The target was a bacterial ribosomal protein S18 acetylase RimI-like enzyme.

Target sequence: MSQEPNSETTPLMIRPAREADLPSVVALLAADNLGAGREVPPGPNGKALDPAYGKAFAAMSMQGGNELLVAEIDGAVVGCLQFTVIHGVSRRGMSRAQIEGVRVASSQRGQQAGQRLMAFAIERARSLGCGLVQLTTDQTRPDAHRFYERLGFKASHIGMKLPLD

Starting antibody Fv, numbered sequentially along each chain: VH: QVQLVQSGAEMKKPGSSVKVSCKASGGIFSDYNIDWVRQAPGQGLEWMGGIDPADDSTKYAEKFQGRLTITADRATNTAYMELSSLRFEDTAIYYCARDEKIEEFDILIAYWGQGTLVTVSS VL: DIVMTQSPLSLPVTPGEPASISCRSNQSDNNPYVVYLPNWYLQRPGQSPQVLIYFTYVRFPGVPDRFSGSGSGTDFTLKISRVEAEDVGVYYCMQVENRIITFGPGTKVDIK

The two are predicted to dock like this:
Amino acid sequence: MSQEPNSETTPLMIRPAREADLPSVVALLAADNLGAGREVPPGPNGKALDPAYGKAFAAMSMQGGNELLVAEIDGAVVGCLQFTVIHGVSRRGMSRAQIEGVRVASSQRGQQAGQRLMAFAIERARSLGCGLVQLTTDQTRPDAHRFYERLGFKASHIGMKLPLD
Amino acid sequence: QVQLVQSGAEMKKPGSSVKVSCKASGGIFSDYNIDWVRQAPGQGLEWMGGIDPADDSTKYAEKFQGRLTITADRATNTAYMELSSLRFEDTAIYYCARDEKIEEFDILIAYWGQGTLVTVSS
Amino acid sequence: DIVMTQSPLSLPVTPGEPASISCRSNQSDNNPYVVYLPNWYLQRPGQSPQVLIYFTYVRFPGVPDRFSGSGSGTDFTLKISRVEAEDVGVYYCMQVENRIITFGPGTKVDIK
Repeated sequence: MSQEPNSETTPLMIRPAREADLPSVVALLAADNLGAGREVPPGPNGKALDPAYGKAFAAMSMQGGNELLVAEIDGAVVGCLQFTVIHGVSRRGMSRAQIEGVRVASSQRGQQAGQRLMAFAIERARSLGCGLVQLTTDQTRPDAHRFYERLGFKASHIGMKLPLD
Repeated sequence: QVQLVQSGAEMKKPGSSVKVSCKASGGIFSDYNIDWVRQAPGQGLEWMGGIDPADDSTKYAEKFQGRLTITADRATNTAYMELSSLRFEDTAIYYCARDEKIEEFDILIAYWGQGTLVTVSS
Repeated sequence: DIVMTQSPLSLPVTPGEPASISCRSNQSDNNPYVVYLPNWYLQRPGQSPQVLIYFTYVRFPGVPDRFSGSGSGTDFTLKISRVEAEDVGVYYCMQVENRIITFGPGTKVDIK
């Protein structure tokens, strides 16, 4: 009934990732200059994907409120974003959402995939009752601070990281 | 500073072809898509197609498929459009435009050339 | 595939007064997994177009704060809080799907 002929285009869709998407997601994460040394790229057709990624995905699924979102065109993953709801008691129990790992395939420019991932995540945070959305950005990325301010973010805190052995 | 400079106005006869150039400066040419948009007299903006100069991949509006060719020359930072089999209704100002990218966001058609008037008359 | 409409098509304004321009996509499918984020452009008389707004609401650098954007789904709005003489021109919304770009028909803003 409502099925139209599948012609040349389908809309870009934002959806929760499935385990089968992980090779594509890891490839996206590994392609960034900042991520190239930290990730283990998959082999051809996703074979030999480091099992740590599947284990992490399973842990996220069991946690609840921690999900990987993907941008998809015609069945192909072209971008990703990790979205986490953080519950706490401070500020009268306000929940917040964290966004990290936003990546878009360089071959897929002109799709607004990054914007669409971000807009979807922000609306998801709102629908879940979060009081704010937070992210961190690498200090080495040019213009990132002013860019996120124009989106409505405020650089109110300093992110500090302690590596653990 | 981003700047797009187009070739000059053209007078063409029906059935002929026109080739318009767009020289880009500011930033790295192959990092951004170039699009072509036209505007017939008294009409709105009509996207025609675009190119990614990194790999020469192109996308065309269905209306122009078969008679529009978009190319890019990375050595000269110049994009071109060629429209063949010209008709009277192809009389328009032809603009090139460039995207911008900040973080993972594409700001489509952020910078525009000055426009090139193509007049098709007998 | 996307057909966009704008309302009104002609908008006479008095300087100092607010103005509002609507943009609607003809999509009949209310798919929760599809997100559209229009850009807005202004073409002043005799000039090339310029981008005003992207990400539905974010002003491009140098665009005055009297311009604001809003909306979701298939319905979007550009507002000018206090129209100035330099705001005369044609305003276009734009959407993209699969690298196919579609402009709205334009809204001509003019001093009455």

All structures and binding effects here were computed, not measured, and may be mistaken.

## Trial 1: L:Tyr33

Asparagine in place of L:Tyr33 was predicted to hurt binding badly. (H: and L: mark the antibody's heavy and light chains; unprefixed residues are the target's.) In CDR-L1, the tyrosine had lain against Met13, Ile14, Arg15 and Phe120. Asparagine kept the backbone hydrogen bonding to Ile14 and added a side-chain bond there, but nestled only against Met13. Polar bonding apparently could not replace the ring's broad coverage. The starting design remained the parent, the best so far.

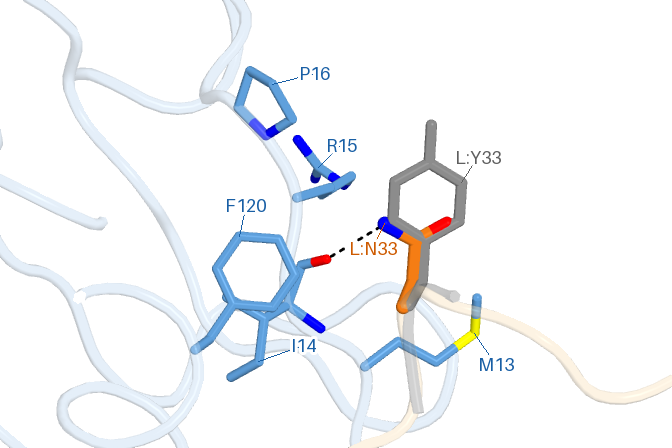
Asparagine in place of L:Tyr33 near Met13, Ile14, Arg15 and Phe120, with the old side chain gray, the new orange and target residues blue. Dashes in these pictures mark polar contacts in a single prediction; the text follows the consensus of the predictions, so the two can differ.

## Trial 2: H:Leu108 and L:Val58

If tested, lysine in place of H:Leu108 with threonine in place of L:Val58 should fall far behind the parent. The leucine had touched Gly110 and Gln112, and the valine Arg150 and Leu151. Both swaps made hydrophobic contacts more polar, but the variant could not be reliably placed on the target, leaving the cause unclear.

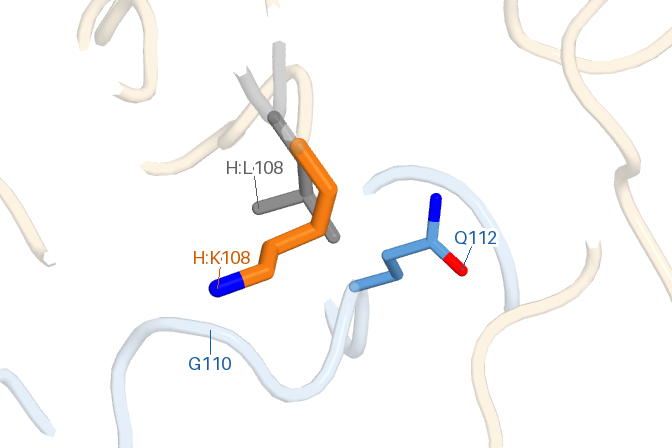
Lysine in place of H:Leu108, near Gly110 and Gln112.

## Trial 3: H:Asp106 and L:Arg99

With asparagine in place of H:Asp106 and tyrosine in place of L:Arg99, the modelled grip loosened sharply. Both original residues had hydrogen-bonded to the loop holding Gly110 and Gln111. Each swap removed a charge there, but no trustworthy complex emerged to show which mattered.

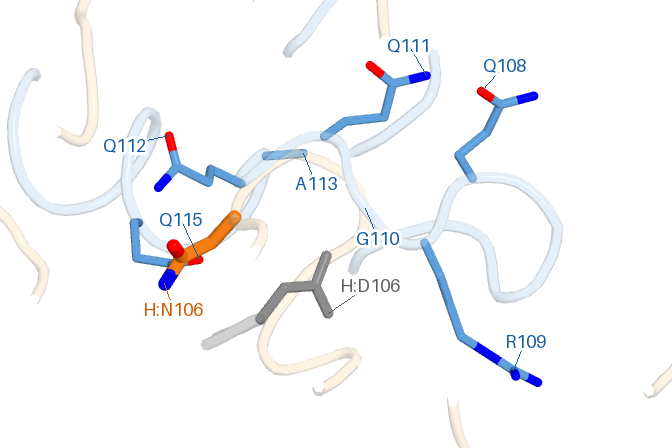
Asparagine in place of H:Asp106, overlaid on the parent's pose near Gly110, Gln111 and Gln112.

## Trial 4: H:Phe105 and H:Asp106

Asparagine in place of H:Phe105 with threonine in place of H:Asp106 was computed to damage binding severely. The phenylalanine, in CDR-H3, had sat among Gly114, Gln115, Met118, Phe147 and Leu151. A small amide would probably suit this largely greasy pocket poorly, though the binding geometry was uncertain and the neighbouring carboxylate had gone too.

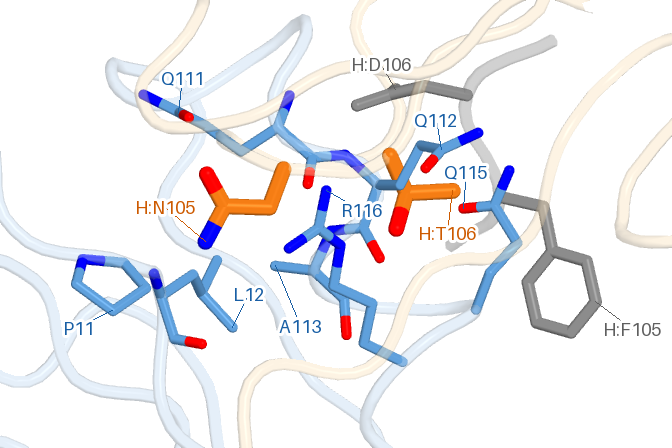
Asparagine in place of H:Phe105 and threonine in place of H:Asp106, overlaid on the parent's pose near Gln112, Gln115 and Arg116.

## Trial 5: H:Leu108

Glutamine in place of H:Leu108 was expected to come out ahead of the parent. It still touched Gly110 but no longer Gln112, and L:Arg99 lost its backbone hydrogen bond to Gln111. These contacts did not explain the gain, although an uncharged amide plausibly suited this polar loop. The variant became the parent.

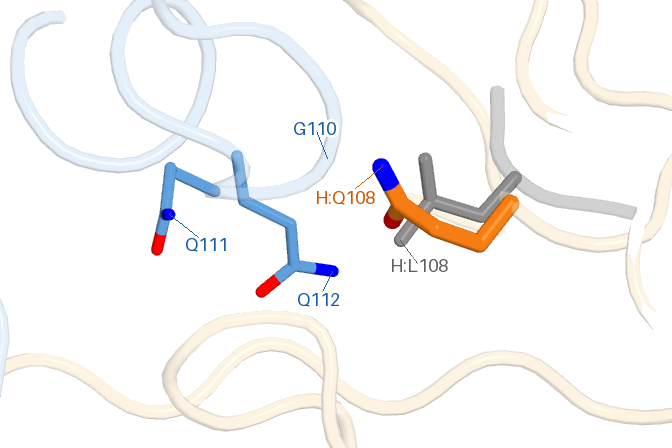
Glutamine in place of H:Leu108, near Gly110, Gln111 and Gln112.

## Trial 6: H:Lys101 and L:Asn98

With tyrosine in place of H:Lys101 and histidine in place of L:Asn98, the predicted grip tightened. The lysine had lacked a lasting partner, whereas tyrosine rested against Arg109. Histidine traded asparagine's hydrogen bond to Gln111 for contact with Thr9 and Ile73 and a bond to the Thr10 backbone. Either ring may have outweighed the accompanying loss of the H:Asp52 salt bridge to Arg109. Both swaps joined H:Gln108 in the new parent.

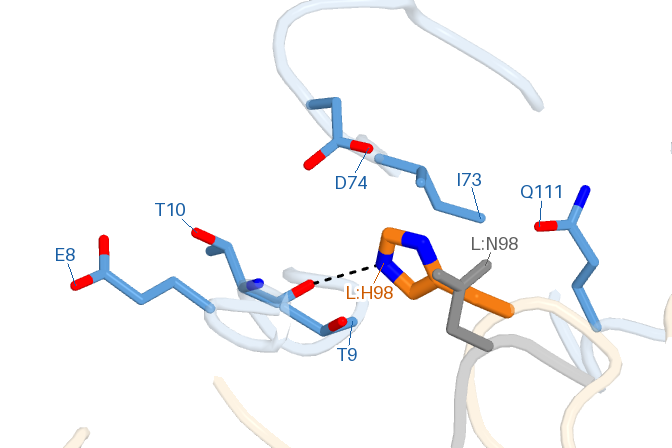
Histidine in place of L:Asn98, near Thr9, Thr10, Ile73 and Gln111.

## Trial 7: H:Asp106 and L:Arg59

Glycine in place of H:Asp106 with lysine in place of L:Arg59 was predicted to weaken binding greatly. In this parent, the aspartate had hydrogen-bonded to the backbones of Gly110, Gln111 and Gln112. Glycine retained only the main-chain bond to Gln115. Since arginine and lysine alike merely grazed Arg150, the missing carboxylate was the likelier cause.

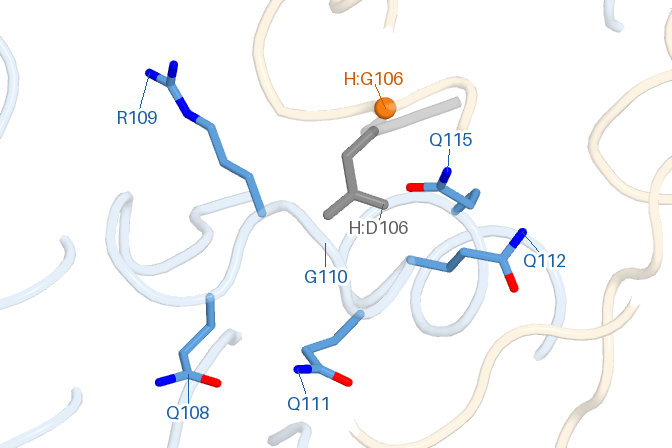
Glycine in place of H:Asp106, near Gly110, Gln111, Gln112 and Gln115.

## Trial 8: L:Val34 and L:Pro38

In a test, isoleucine in place of L:Val34 with alanine in place of L:Pro38 should finish about level with the parent. Isoleucine kept the Pro11 contact and also reached Met13, while neither residue at L:38 engaged the target steadily. Gains and losses elsewhere may have cancelled. The parent stayed.

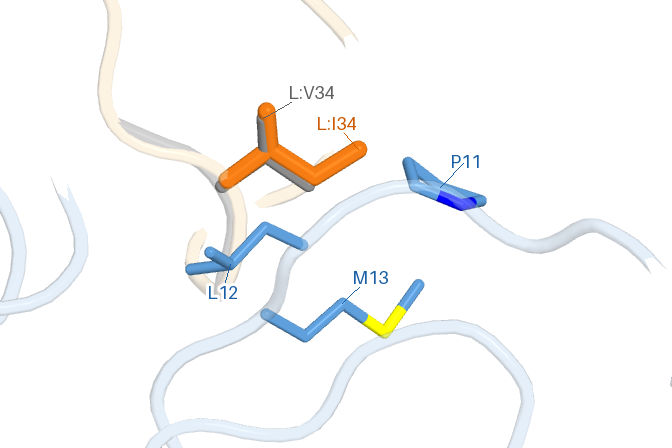
Isoleucine in place of L:Val34, near Pro11, Leu12 and Met13.

## Trial 9: L:Tyr36

With arginine in place of L:Tyr36, the computed grip neither tightened nor loosened appreciably. Tyrosine had only brushed Pro11, and arginine found no stable partner, so this side chain probably contributed little. The swap was not kept.

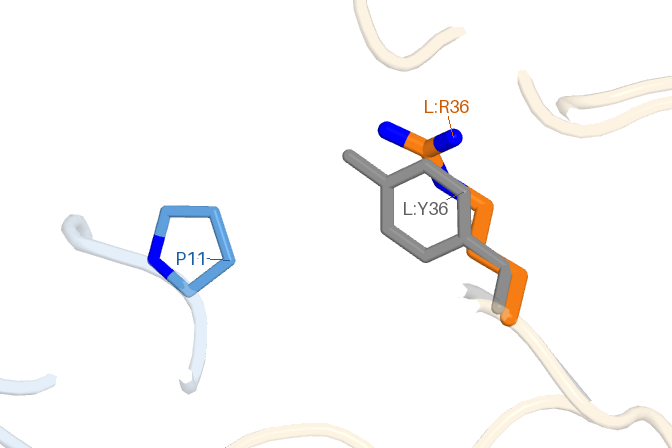
Arginine in place of L:Tyr36, near Pro11.

## Trial 10: L:Val34

Isoleucine in place of L:Val34, this time alone, was roughly neutral for predicted binding. It touched Pro11 as valine had, without the Met13 contact seen in trial 8. The extra carbon seemed to add little, and valine stayed.

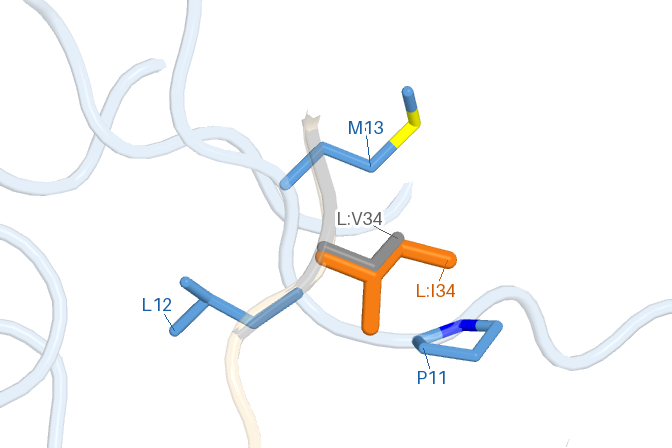
Isoleucine in place of L:Val34, beside Pro11, Leu12 and Met13.

## Trial 11: H:Glu104 and L:Arg99

Aspartate in place of H:Glu104 with methionine in place of L:Arg99 was expected to trail the parent. The shorter acid still met Val102 and Arg103 and bonded to the Val104 backbone. Methionine kept arginine's contact with Gln111 but lost Gly110. Elsewhere, L:Val35 lost its backbone bond to Arg116. Neither swap could be singled out.

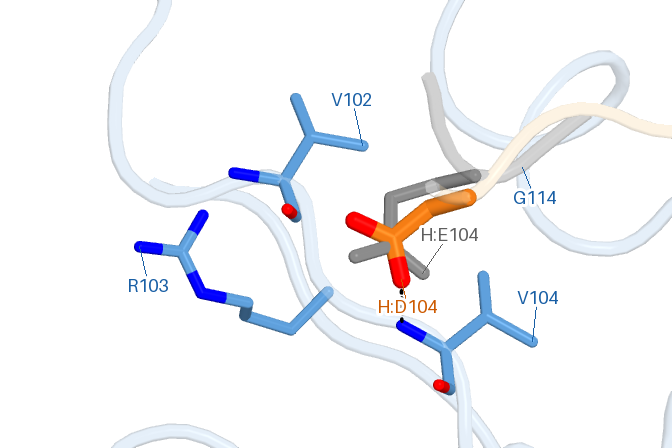
Aspartate in place of H:Glu104, near Val102, Arg103 and Val104.

## Trial 12: H:Phe105 and L:Val35

With methionine in place of H:Phe105 and proline in place of L:Val35, the modelled grip slackened drastically. Methionine occupied the same pocket but missed Leu151. Proline kept the backbone bond to Arg116 but lost Phe120, while L:Tyr33 lost both Phe120 and its bond to Ile14. Poorer pocket filling, a reshaped CDR-L1, or both could have been responsible.

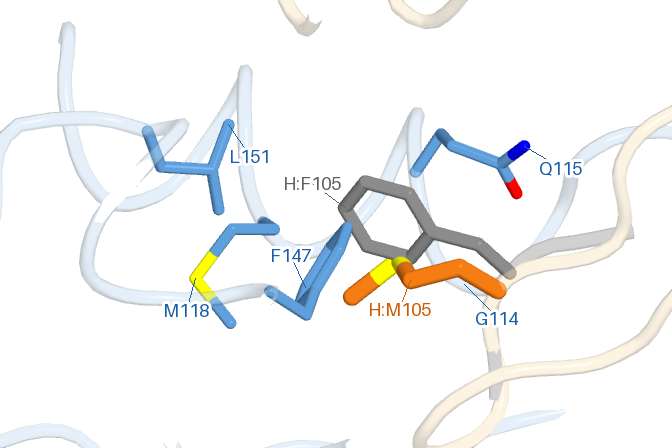
Methionine in place of H:Phe105, among Gln115, Met118, Phe147 and Leu151.

## Trial 13: H:Ile102 and L:Leu37

Threonine in place of H:Ile102 with isoleucine in place of L:Leu37 was predicted to hurt binding considerably. Threonine only skimmed Phe147, where isoleucine had rested, and neighbouring H:Glu103 lost contact with Ala144, Phe147 and Tyr148. At L:37, isoleucine stayed against Gln115 and Arg116 but lost Ala119 and the backbone bond to Gln112. Hydrophobic fit against both helices seemed to suffer.

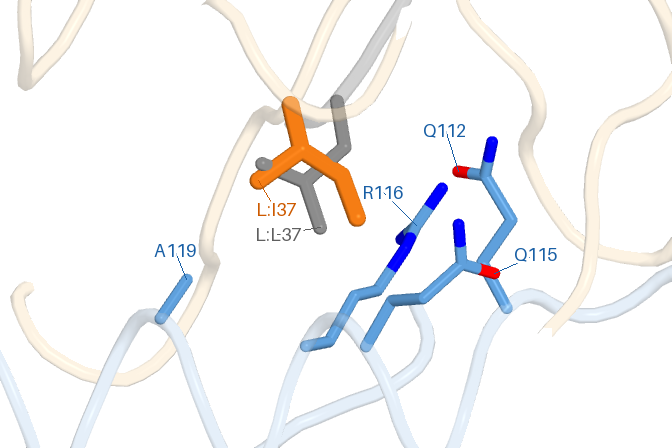
Isoleucine in place of L:Leu37, near Gln112, Gln115, Arg116 and Ala119.

## Trial 14: H:Tyr101 and L:Tyr54

If tested, threonine in place of H:Tyr101 with leucine in place of L:Tyr54 should rank behind the parent. The heavy-chain ring had leaned on Arg109, while the light-chain ring, in the framework, had just brushed Phe147. Neither replacement held a steady contact. The H:Asp52 salt bridge to Arg109 returned but apparently did not compensate.

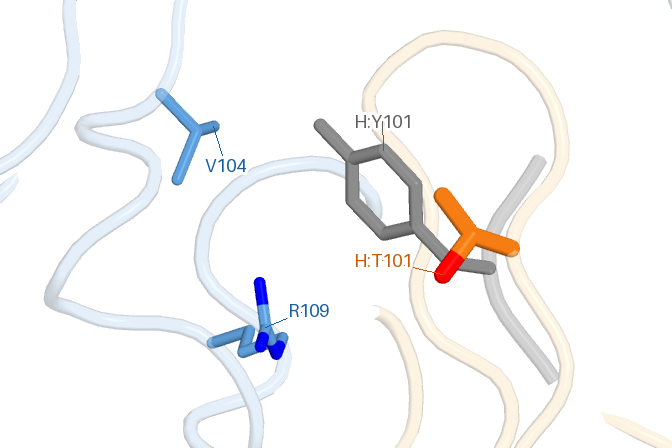
Threonine in place of H:Tyr101, near Val104 and Arg109.

## Trial 15: H:Ile102 and L:Tyr33

With proline in place of H:Ile102 and asparagine in place of L:Tyr33, the predicted grip loosened greatly. Proline preserved the Phe147 contact, while asparagine again bonded to Ile14 but lost Phe120. That swap alone had been very costly in trial 1, so it could account for this result, leaving proline's effect unknown.

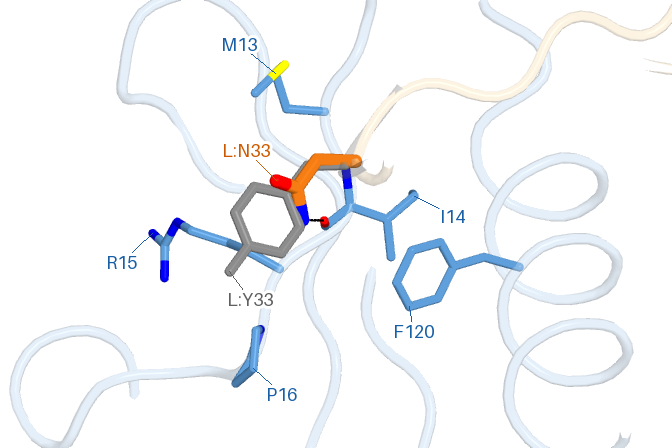
Asparagine in place of L:Tyr33, beside Met13, Ile14 and Phe120.

## Trial 16: H:Glu104 and L:Tyr57

Arginine in place of H:Glu104 with methionine in place of L:Tyr57 was computed to hurt binding. Arginine gained a salt bridge to Asp32 and a bond to the Val102 backbone, but lost the Val104 bond and brought positive charge close to Arg103 and Arg141. Methionine hardly reached Leu151, which tyrosine had both covered and hydrogen-bonded. Repulsion and lost packing were both plausible causes.

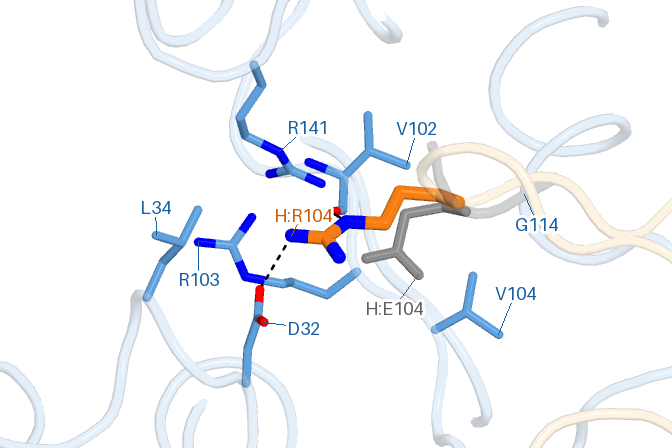
Arginine in place of H:Glu104, near Asp32, Val102, Arg103 and Arg141.

## Trial 17: L:Val96 and L:His98

Aspartate in place of L:Val96 with tyrosine in place of L:His98 was expected to land far behind the parent. In CDR-L3, valine had sat against Gln112, and histidine against Thr9 and Ile73. Burying a charge or crowding in a larger ring might have interfered, but the modelled complex was too uncertain to tell.

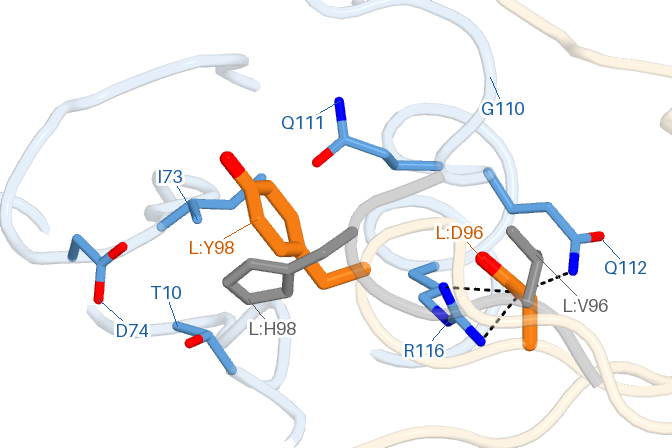
Aspartate in place of L:Val96 and tyrosine in place of L:His98, near Thr10, Ile73, Gln112 and Arg116.

## What the predictions favored

The best design came from trial 6 and carried H:Tyr101, H:Gln108 and L:His98. Its interface was modelled confidently, with predicted binding far better than at the start.

Final sequence: VH: QVQLVQSGAEMKKPGSSVKVSCKASGGIFSDYNIDWVRQAPGQGLEWMGGIDPADDSTKYAEKFQGRLTITADRATNTAYMELSSLRFEDTAIYYCARDEYIEEFDIQIAYWGQGTLVTVSS VL: DIVMTQSPLSLPVTPGEPASISCRSNQSDNNPYVVYLPNWYLQRPGQSPQVLIYFTYVRFPGVPDRFSGSGSGTDFTLKISRVEAEDVGVYYCMQVEHRIITFGPGTKVDIK

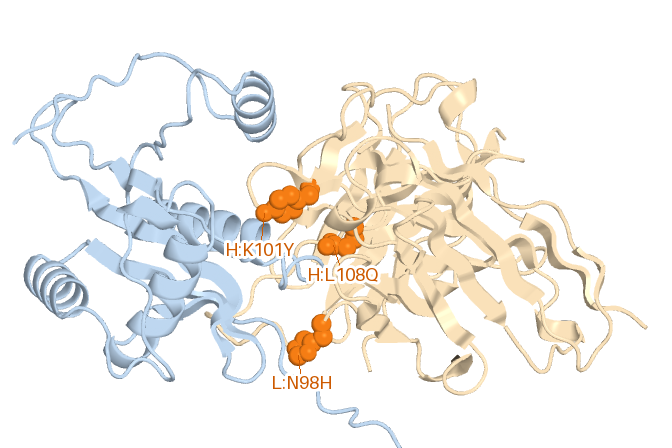
The final complex, with the target pale blue, the binder pale orange and side chains differing from the start as orange spheres.

The predictions favored a large aromatic at L:33 over Met13, Ile14 and Phe120, and glutamine over leucine at H:108, where it ultimately hydrogen-bonded to Gln112. The remaining preferences were less certain, because they came from paired swaps. They pointed to phenylalanine at H:105 in the Met118, Phe147 and Leu151 pocket, aspartate at H:106 against the Gly110 to Gln112 backbone, and the pairing of H:Tyr101 and L:His98. Well-fitted hydrophobic side chains at H:102, L:35 and L:37, glutamate at H:104 and tyrosine at L:57 also seemed worth keeping. L:34, L:36 and L:38 tolerated the swaps tried. The things to avoid appeared to be shrinking the aromatic anchors, removing the H:106 carboxylate and placing positive charge beside Arg103 and Arg141.